How does a protein take hold of a surface that mixes greasy side chains with carboxylates and exposed backbone? Nonpolar groups favor burial, while polar groups give up their water reluctantly unless they find a new partner. That is the problem posed by our target, a cupin type-2 domain-containing protein from the PVC group, and the binder we follow is a nanobody. Every structure and outcome here is computed, and none is measured.

The target sequence is: MKNKFLLIGLFAATSLFSEETWVHPHDDMKQYSMHGNFQKGLATKSMGAKEFEVWRASIAVGSKTPLHVHETEEVFIVLKGKIHAVVGDQEFDCIAPATLICPANIPHQLINIGDEPTDQILVLGVDSKIHNMNGDEMKLPWRE

The starting nanobody is: EVQLVESGGGLVQAGGSLRLSCVASGITSSINNVAWYRQPPGNERDWVATIMYGLTKYADSVKGRFTVSRDNAKNTLYLQMNSLEPEDTATYYCWDFLRRIWGQGTLVTVSS

Modelled complex:
């Protein structure tokens, strides 16, 4: 009798320790903020992603990302708002709904030029190193 | 007020080497965030290499053949081009990311 109860409890604990979670509810995810930029890691290396990272981001009204560079392509799926994008030597407006593809190794910057916070999903390589314009690797807490 | 001037272009045989210079004038503080681009005849301008302080990045087509370096005392960026191929024929430009300015370009012709 007691052994059956212990086996059930032990099995449940073993399952929690030995297996990765495949489903990641967004309500449980921490949002990080830096200078009017809000970020969530939806699928990251530390969450078990093997090839791609996926983030959700928002840029507050009057805010912008720093100019920075990724080692892999970065895809922005803009769901809400109006963004002025700087990509290398080119500039253009990206008005939701839209997709922006930023090439690897070319610096880019996103600027909220609208009257509401933006909403976008970002896809990038799981091992992509990201550098600021000082040449330093950026430590992004939502990737941890 | 800030100007970028490229130099060092010319005619070179395939397999040869050439060093381009990009000199900044009108601003003393730095050309720390600069890229080389090139425009082949009749084609669009293509990214070649970027330098951000000590960090360098290269297009796949030039990796291992081209090297970017900087001399801060001279406010000068260099592009060392080795093992040149005819498809490297282009006008080469430097681009300042923060100031959003182009140089005037220097022509490189690689003959077979």
């Amino acid at each position: 009798m007691k052994n059956k109860f212990l086996l059930i409890g032990l099995f449940a604990a073993t399952s929690l320790f030995s297996e990765e979670t495949w489903v990641h509810p967004h309500d449980d995810m921490k949002q990080y903020s830096m200078h009017g930029n809000f970020q969530k890691g939806l699928a990251t290396k530390s969450m078990g992603a093997k090839e791609f990272e996926v983030w959700r981001a928002s840029i507050a009204v009057g805010s912008k990302t720093p100019l920075h560079v990724h080692e892999t392509e970065e895809v922005f799926i803009v769901l809400k708002g109006k963004i002025h994008a700087v990509v290398g030597d080119q500039e253009f407006d990206c008005i939701a709904p839209a997709t922006l593809i930023c090439p690897a190794n070319i610096p880019h910057q996103l600027i909220n030029i609208g009257d509401e916070p933006t909403d976008q999903i970002l896809v990038l390589g799981v091992d992509s190193k990201i550098h600021n314009m000082n040449g330093d690797e950026m430590k992004l807490p939502w990737r941890e | 007020e800030v100007q970028l001037v490229e130099s060092g272009g010319g005619l070179v045989q395939a397999g040869g080497s050439l060093r381009l210079s990009c000199v900044a004038s009108g601003i003393t503080s730095s050309i720390n965030n600069v890229a080389w681009y090139r425009q082949p005849p009749g084609n669009e301008r293509d990214w070649v290499a970027t330098i951000m302080y000590g960090l360098t990045k290269y297009a796949d087509s030039v990796k291992g053949r081209f090297t970017v370096s900087r001399d801060n005392a001279k406010n000068t960026l260099y592009l060392q081009m080795n093992s040149l191929e005819p498809e490297d024929t282009a006008t080469y430009y430097c681009w300042d990311f923060l100031r959003r300015i182009w140089g005037q370009g220097t022509l490189v012709t690689v003959s077979s």

Numbering runs sequentially along each chain, with no antibody scheme. In the starting model, the binder's CDR2 lies near target V69, E71 and the stretch from H131 to G135, while CDR3 reaches G88, D89, E91 and P107. Replacements are always in the binder, and each mutant is compared with the parent sequence, meaning the best design so far.

We begin with L55Y in CDR2, where the leucine rests against target H131 and G135. Carrying L55Y, the binder forms a predicted interaction far weaker than that of the parent sequence. The model cannot place this mutant reliably, so we have no new contacts to inspect. The tyrosine's hydroxyl or its fit among these particular neighbors may be responsible.

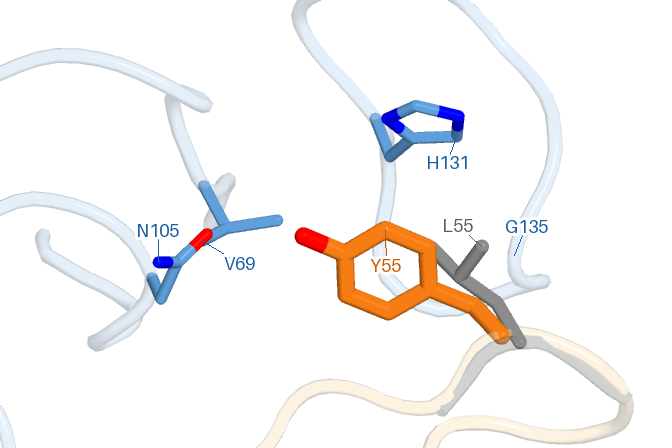
L55Y is shown near target V69, N105, H131 and G135, with the old side chain gray, the new one orange and target residues blue. Dashes in these pictures mark polar contacts in a single prediction; some don't hold up in repeat predictions, and the text doesn't count them.

Next come Y53R and L55I. Binder Y53 lies against target M133 and N134, and L55 against H131 and G135. When we assess binding, this mutant is predicted to hold far less strongly than the parent sequence. Its position on the target is uncertain, and we cannot separate the added charge from the altered branching.

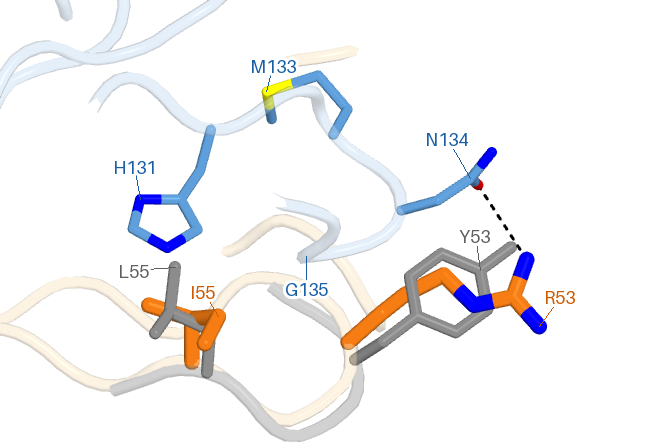
Y53R and L55I are shown with target H131, M133, N134 and G135.

Moving to CDR3, we take W95H with F97V. The tryptophan touches target D89, and the phenylalanine spans G88, P107 and M133. Under these replacements, the modelled interface becomes much weaker. No dependable binding geometry emerges. Both side chains shrink, so lost packing surface is a plausible cause.

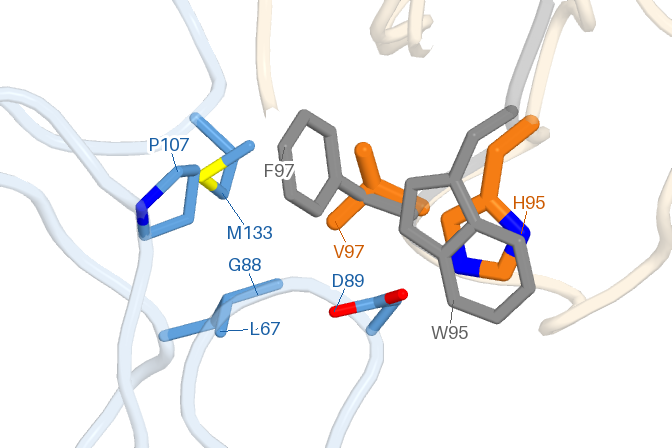
W95H and F97V are shown with target L67, G88, D89, P107 and M133.

Back in CDR2, we pair M52I with Y53G. The methionine contacts target V69 and M133, and the tyrosine M133 and N134. The predicted outcome, against the parent sequence, is a gain, and both replacements stay. I52 meets P107 and M133, while G53 only grazes the target. Binder L55 loses G135, but R100 now hydrogen-bonds to the backbone of target G88 and D89. Perhaps a trimmer CDR2 lets the whole nanobody settle differently, though neither replacement can claim the credit alone.

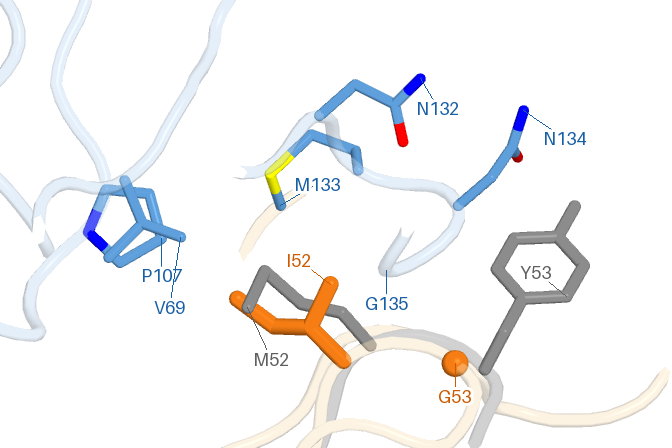
M52I and Y53G are shown with target V69, P107 and N132 through G135.

In CDR1 we have S29A and N33A. The serine makes no lasting contact, and the asparagine leans on target M133. In predicted binding, this mutant is improved, and it becomes the parent sequence. A29 stays out of contact and A33 just brushes M133. Binder N32 gains a hydrogen bond to the M133 backbone and L98 meets that same residue, although I52 slips off P107. A smaller residue at 33 may let its neighbors close in, but S29A could also contribute.

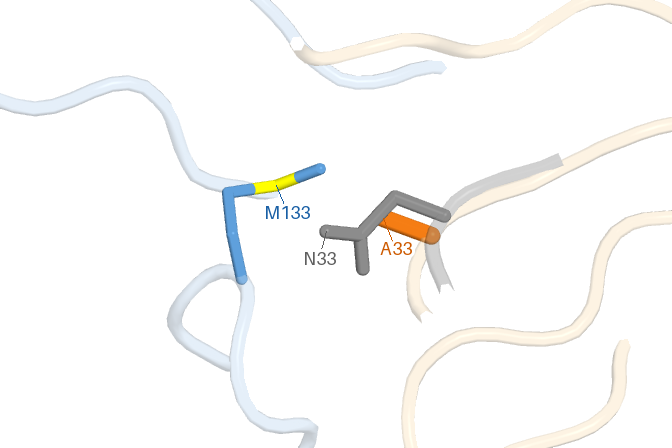
N33A is shown beside target M133.

Now consider K57G. This CDR2 lysine forms a salt bridge with target E71 and lies against N105. With K57G, the binder forms a computed interaction stronger than that of the parent sequence, so the glycine is kept. The salt bridge is gone, and G57 hardly reaches N105. Elsewhere, binder Y37 hydrogen-bonds to target D89, T50 hydrogen-bonds to the N105 backbone, and I52 contacts V69. An exposed salt bridge often pays little, and removing the side chain probably permits a closer fit.

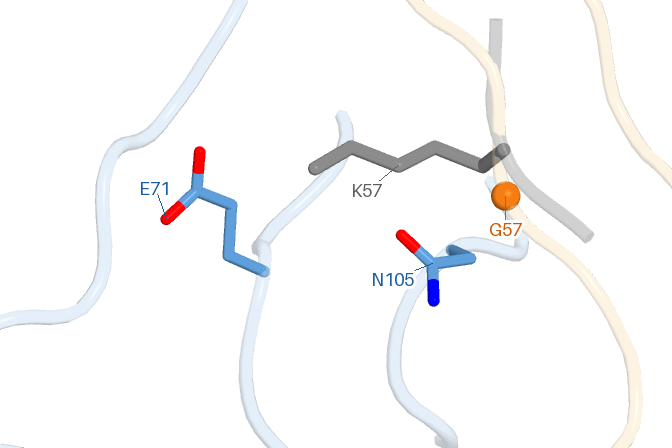
K57G is shown with target E71 and N105.

At the same position, G57Q replaces the glycine that skims target N105. Assessed for binding, the mutant is expected to hold far less strongly than the parent sequence. Q57 does settle against N105, but the contacts just gained by binder Y37, T50 and I52 all disappear. This suggests that a long side chain here props the two surfaces apart.

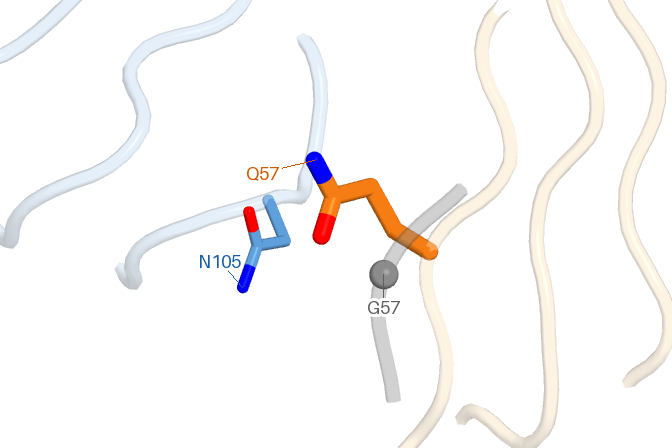
G57Q is shown beside target N105.

L98Y changes a CDR3 leucine that touches target M133. Under this replacement, the predicted interface becomes weaker. The tyrosine keeps M133 and also reaches target L67, so the contacts do not explain the loss. Touching more of the target is evidently no guarantee of a better result.

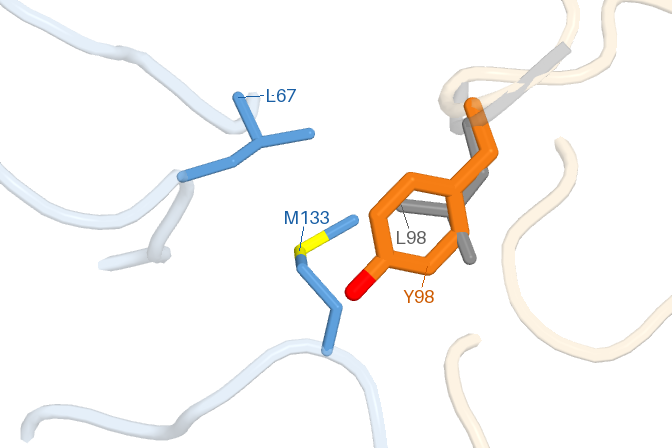
L98Y is shown with target L67 and M133.

The next mutant combines L55M, G57M and R100G. Binder L55 touches target H131, and G57 skims N105. R100 hydrogen-bonds to the G88 and D89 backbone and forms a salt bridge with E91. The computed outcome, relative to the parent sequence, is a large loss. The model finds no arrangement it trusts. Removing the arginine's polar contacts and refilling position 57 are both reasonable suspects.

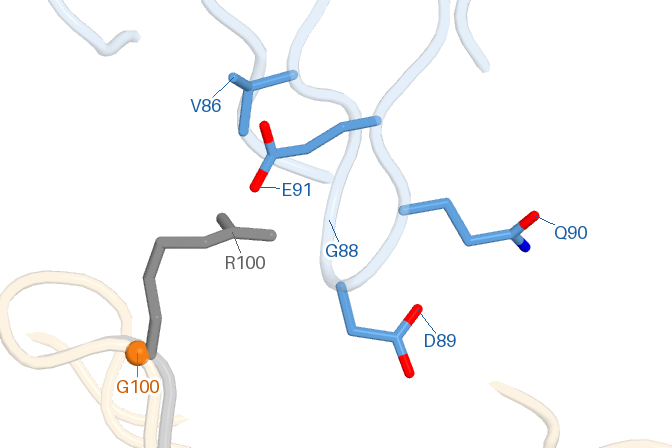
R100G is shown with target V86, G88, D89, Q90 and E91.

We turn to A33V with F97I. The alanine brushes target M133, and the phenylalanine covers G88, P107 and M133. Binding-wise, the mutant is predicted to be severely impaired. V33 presses against M133, but I97 retains only P107. The hydrogen bonds from binder N32 and Y37 vanish, as does the contact of I52 with P107, which the parent sequence has regained. Crowding at 33, poorer coverage at 97, or both could be responsible.

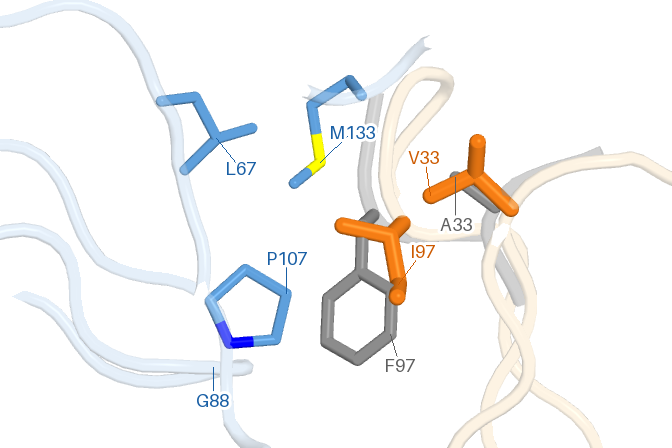
A33V and F97I are shown with target L67, G88, P107 and M133.

F97Q alters that phenylalanine alone, where it bridges target G88, P107 and M133. Carrying F97Q, the binder forms a far weaker modelled interaction than the parent sequence does. The glutamine keeps G88 and P107 and even hydrogen-bonds to the G88 backbone, but it lets go of M133. Binder I52 loses P107, W95 loses G88, and R100 loses its bond to the D89 backbone. The new hydrogen bond seems a poor trade for a broad nonpolar ring that supports the surrounding contacts.

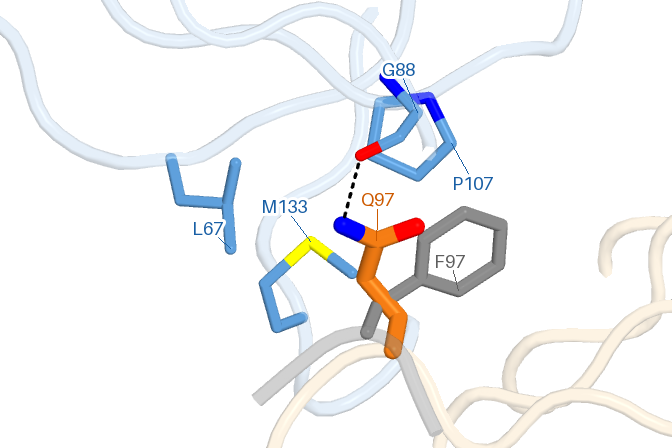
F97Q is shown with target L67, G88, P107 and M133.

Now take I31V, L55F and T56I together. Binder I31 and T56 have no persistent contact, while L55 touches target H131. On assessment, this mutant is predicted to bind more strongly than the parent sequence, and all three replacements go forward. V31 and I56 make no lasting contact either, whereas F55 spreads across V69, N105 and H131. The ring is the likeliest contributor, though it is not tested alone. Why did tyrosine fare so differently? It carries a hydroxyl, and it had M52, Y53 and K57 as neighbors, so either difference may matter.

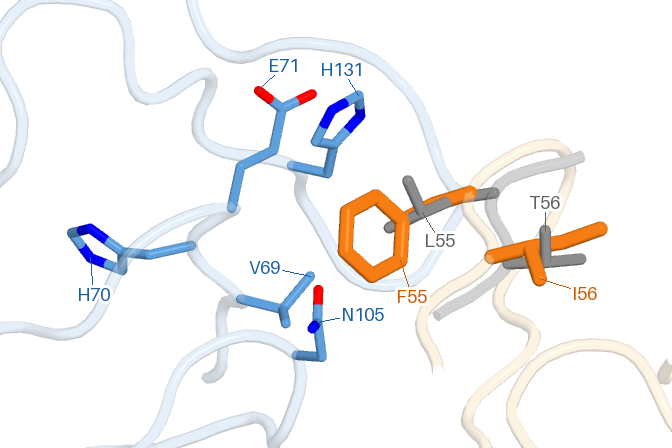
L55F and T56I are shown with target V69, H70, E71, N105 and H131.

Here are I52V, F97Y and R100Y. Binder I52 touches target V69, P107 and M133, F97 touches G88, P107 and M133, and R100 bonds to G88, D89 and E91. Under these replacements, the computed interface becomes much weaker. V52 keeps only M133, and Y100 merely grazes V86, E91 and Q109. Because Y97 preserves the phenylalanine's contacts, suspicion falls more on the shortened residue at 52 and the missing arginine.

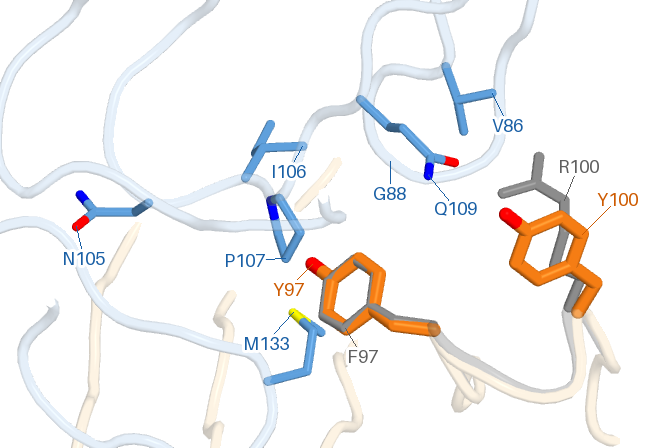
F97Y and R100Y are shown with target V86, G88, N105, I106, P107, Q109 and M133.

Another mutant joins F55A, G57S and R100L. The phenylalanine covers target V69, N105 and H131, the glycine skims N105, and the arginine engages G88, D89 and E91. The predicted result, compared with the parent sequence, is a heavy loss. A55 scarcely reaches H131 and G135, S57 meets N105, and L100 finds no stable partner. Binder Y37 also loses its packing against D89. Nonpolar coverage and polar pairing go together here, so we cannot apportion the cost.

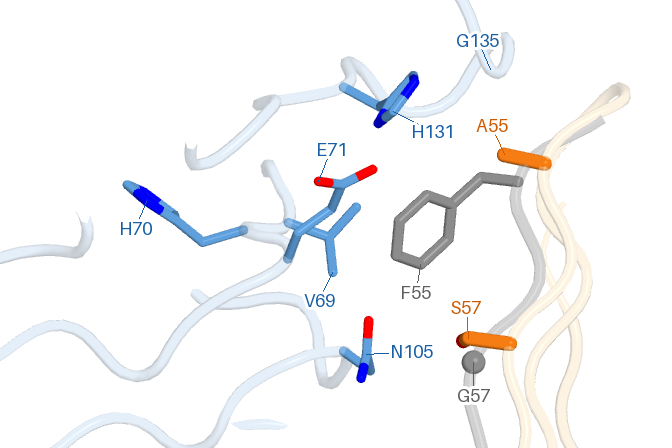
F55A and G57S are shown with target V69, H70, E71, N105, H131 and G135.

A33R and G57E replace small residues that lightly touch target M133 and N105, respectively. In modelled binding, the mutant is greatly impaired. It cannot be placed on the target with any certainty. Both positions seem to prefer little bulk, and a glutamate at 57 might also be repelled by target E71.

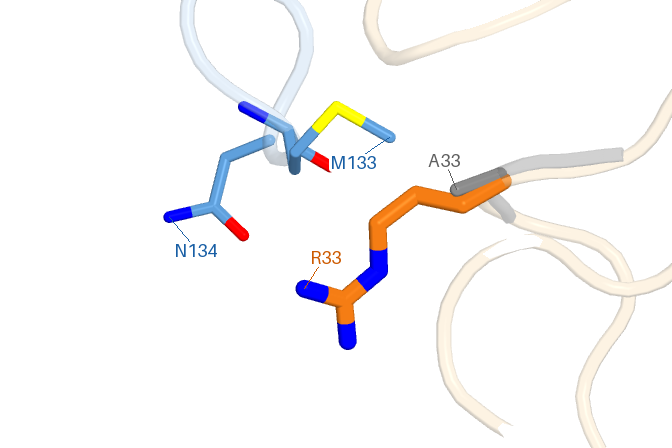
A33R is shown with target M133 and N134, with the mutant laid onto the earlier design's pose.

Then we have G53L with F97L. The glycine just reaches target N134 and G135, and the phenylalanine lies across G88, P107 and M133. With this pair, the binder's predicted interaction is far weaker than that of the parent sequence. L53 makes a backbone-to-backbone hydrogen bond with G135, while L97 holds only P107. Binder Y37 gains a bond to the D89 backbone and T50 meets P107, but N32 loses its bond to M133, and I52 loses V69 and P107. The interface appears to shift, perhaps from added bulk at 53 or the missing ring at 97.

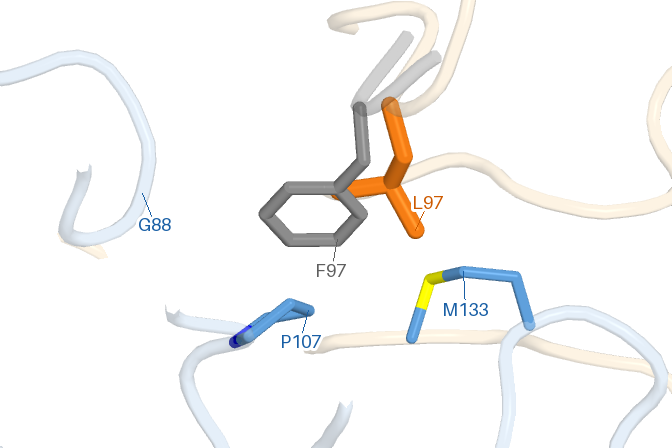
F97L is shown with target G88, P107 and M133.

Consider N32R with I52K. The asparagine hydrogen-bonds to the backbone of target M133, and the isoleucine sits among V69, P107 and M133. When binding is assessed, the mutant is expected to hold far less strongly than the parent sequence. No credible placement results. Burying a lysine among nonpolar groups would be costly, and arginine may be too long to reproduce the asparagine's bond.

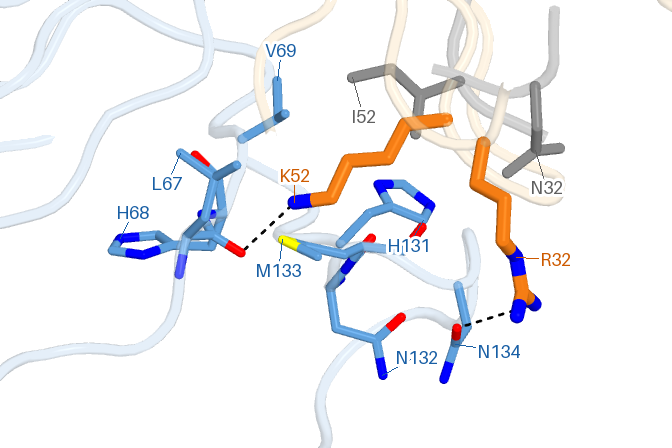
N32R and I52K are shown with target L67, H68, V69 and H131 through N134.

The best design overall is therefore the one reached with I31V, L55F and T56I, which also carries S29A, N33A, M52I, Y53G and K57G. Its interface is modelled with confidence, and it is predicted to bind far better than the starting nanobody.

Its sequence is: EVQLVESGGGLVQAGGSLRLSCVASGITASVNAVAWYRQPPGNERDWVATIIGGFIGYADSVKGRFTVSRDNAKNTLYLQMNSLEPEDTATYYCWDFLRRIWGQGTLVTVSS

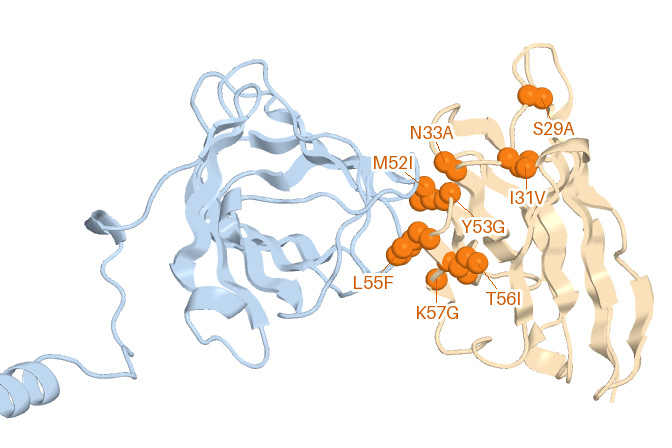
The final complex is shown with the target pale blue, the binder pale orange and side chains that differ from the start as orange spheres.

So what does this target want? The predictions favor nonpolar coverage of its V69, P107 and M133, supplied by binder I52, F97 and L98, with F55 extending the patch to N105 and H131. At 97 they favor phenylalanine, since every smaller substitute with a modelled position loses M133. Around that patch, they favor an arginine at 100 for target E91 and the G88 and D89 backbone, with hydrogen bonds from binder N32 to the M133 backbone, T50 to the N105 backbone and Y37 to D89. Binder W47 adds packing against N105 and I106, and W95 and W102 against D89.

The predictions also favor leaving room, with alanine at 33 and glycine at 53 and 57, although only position 57 is tested on its own. They argue against charge in the nonpolar patch, long side chains in those tight spots, and any new contact that costs the binder its fit elsewhere.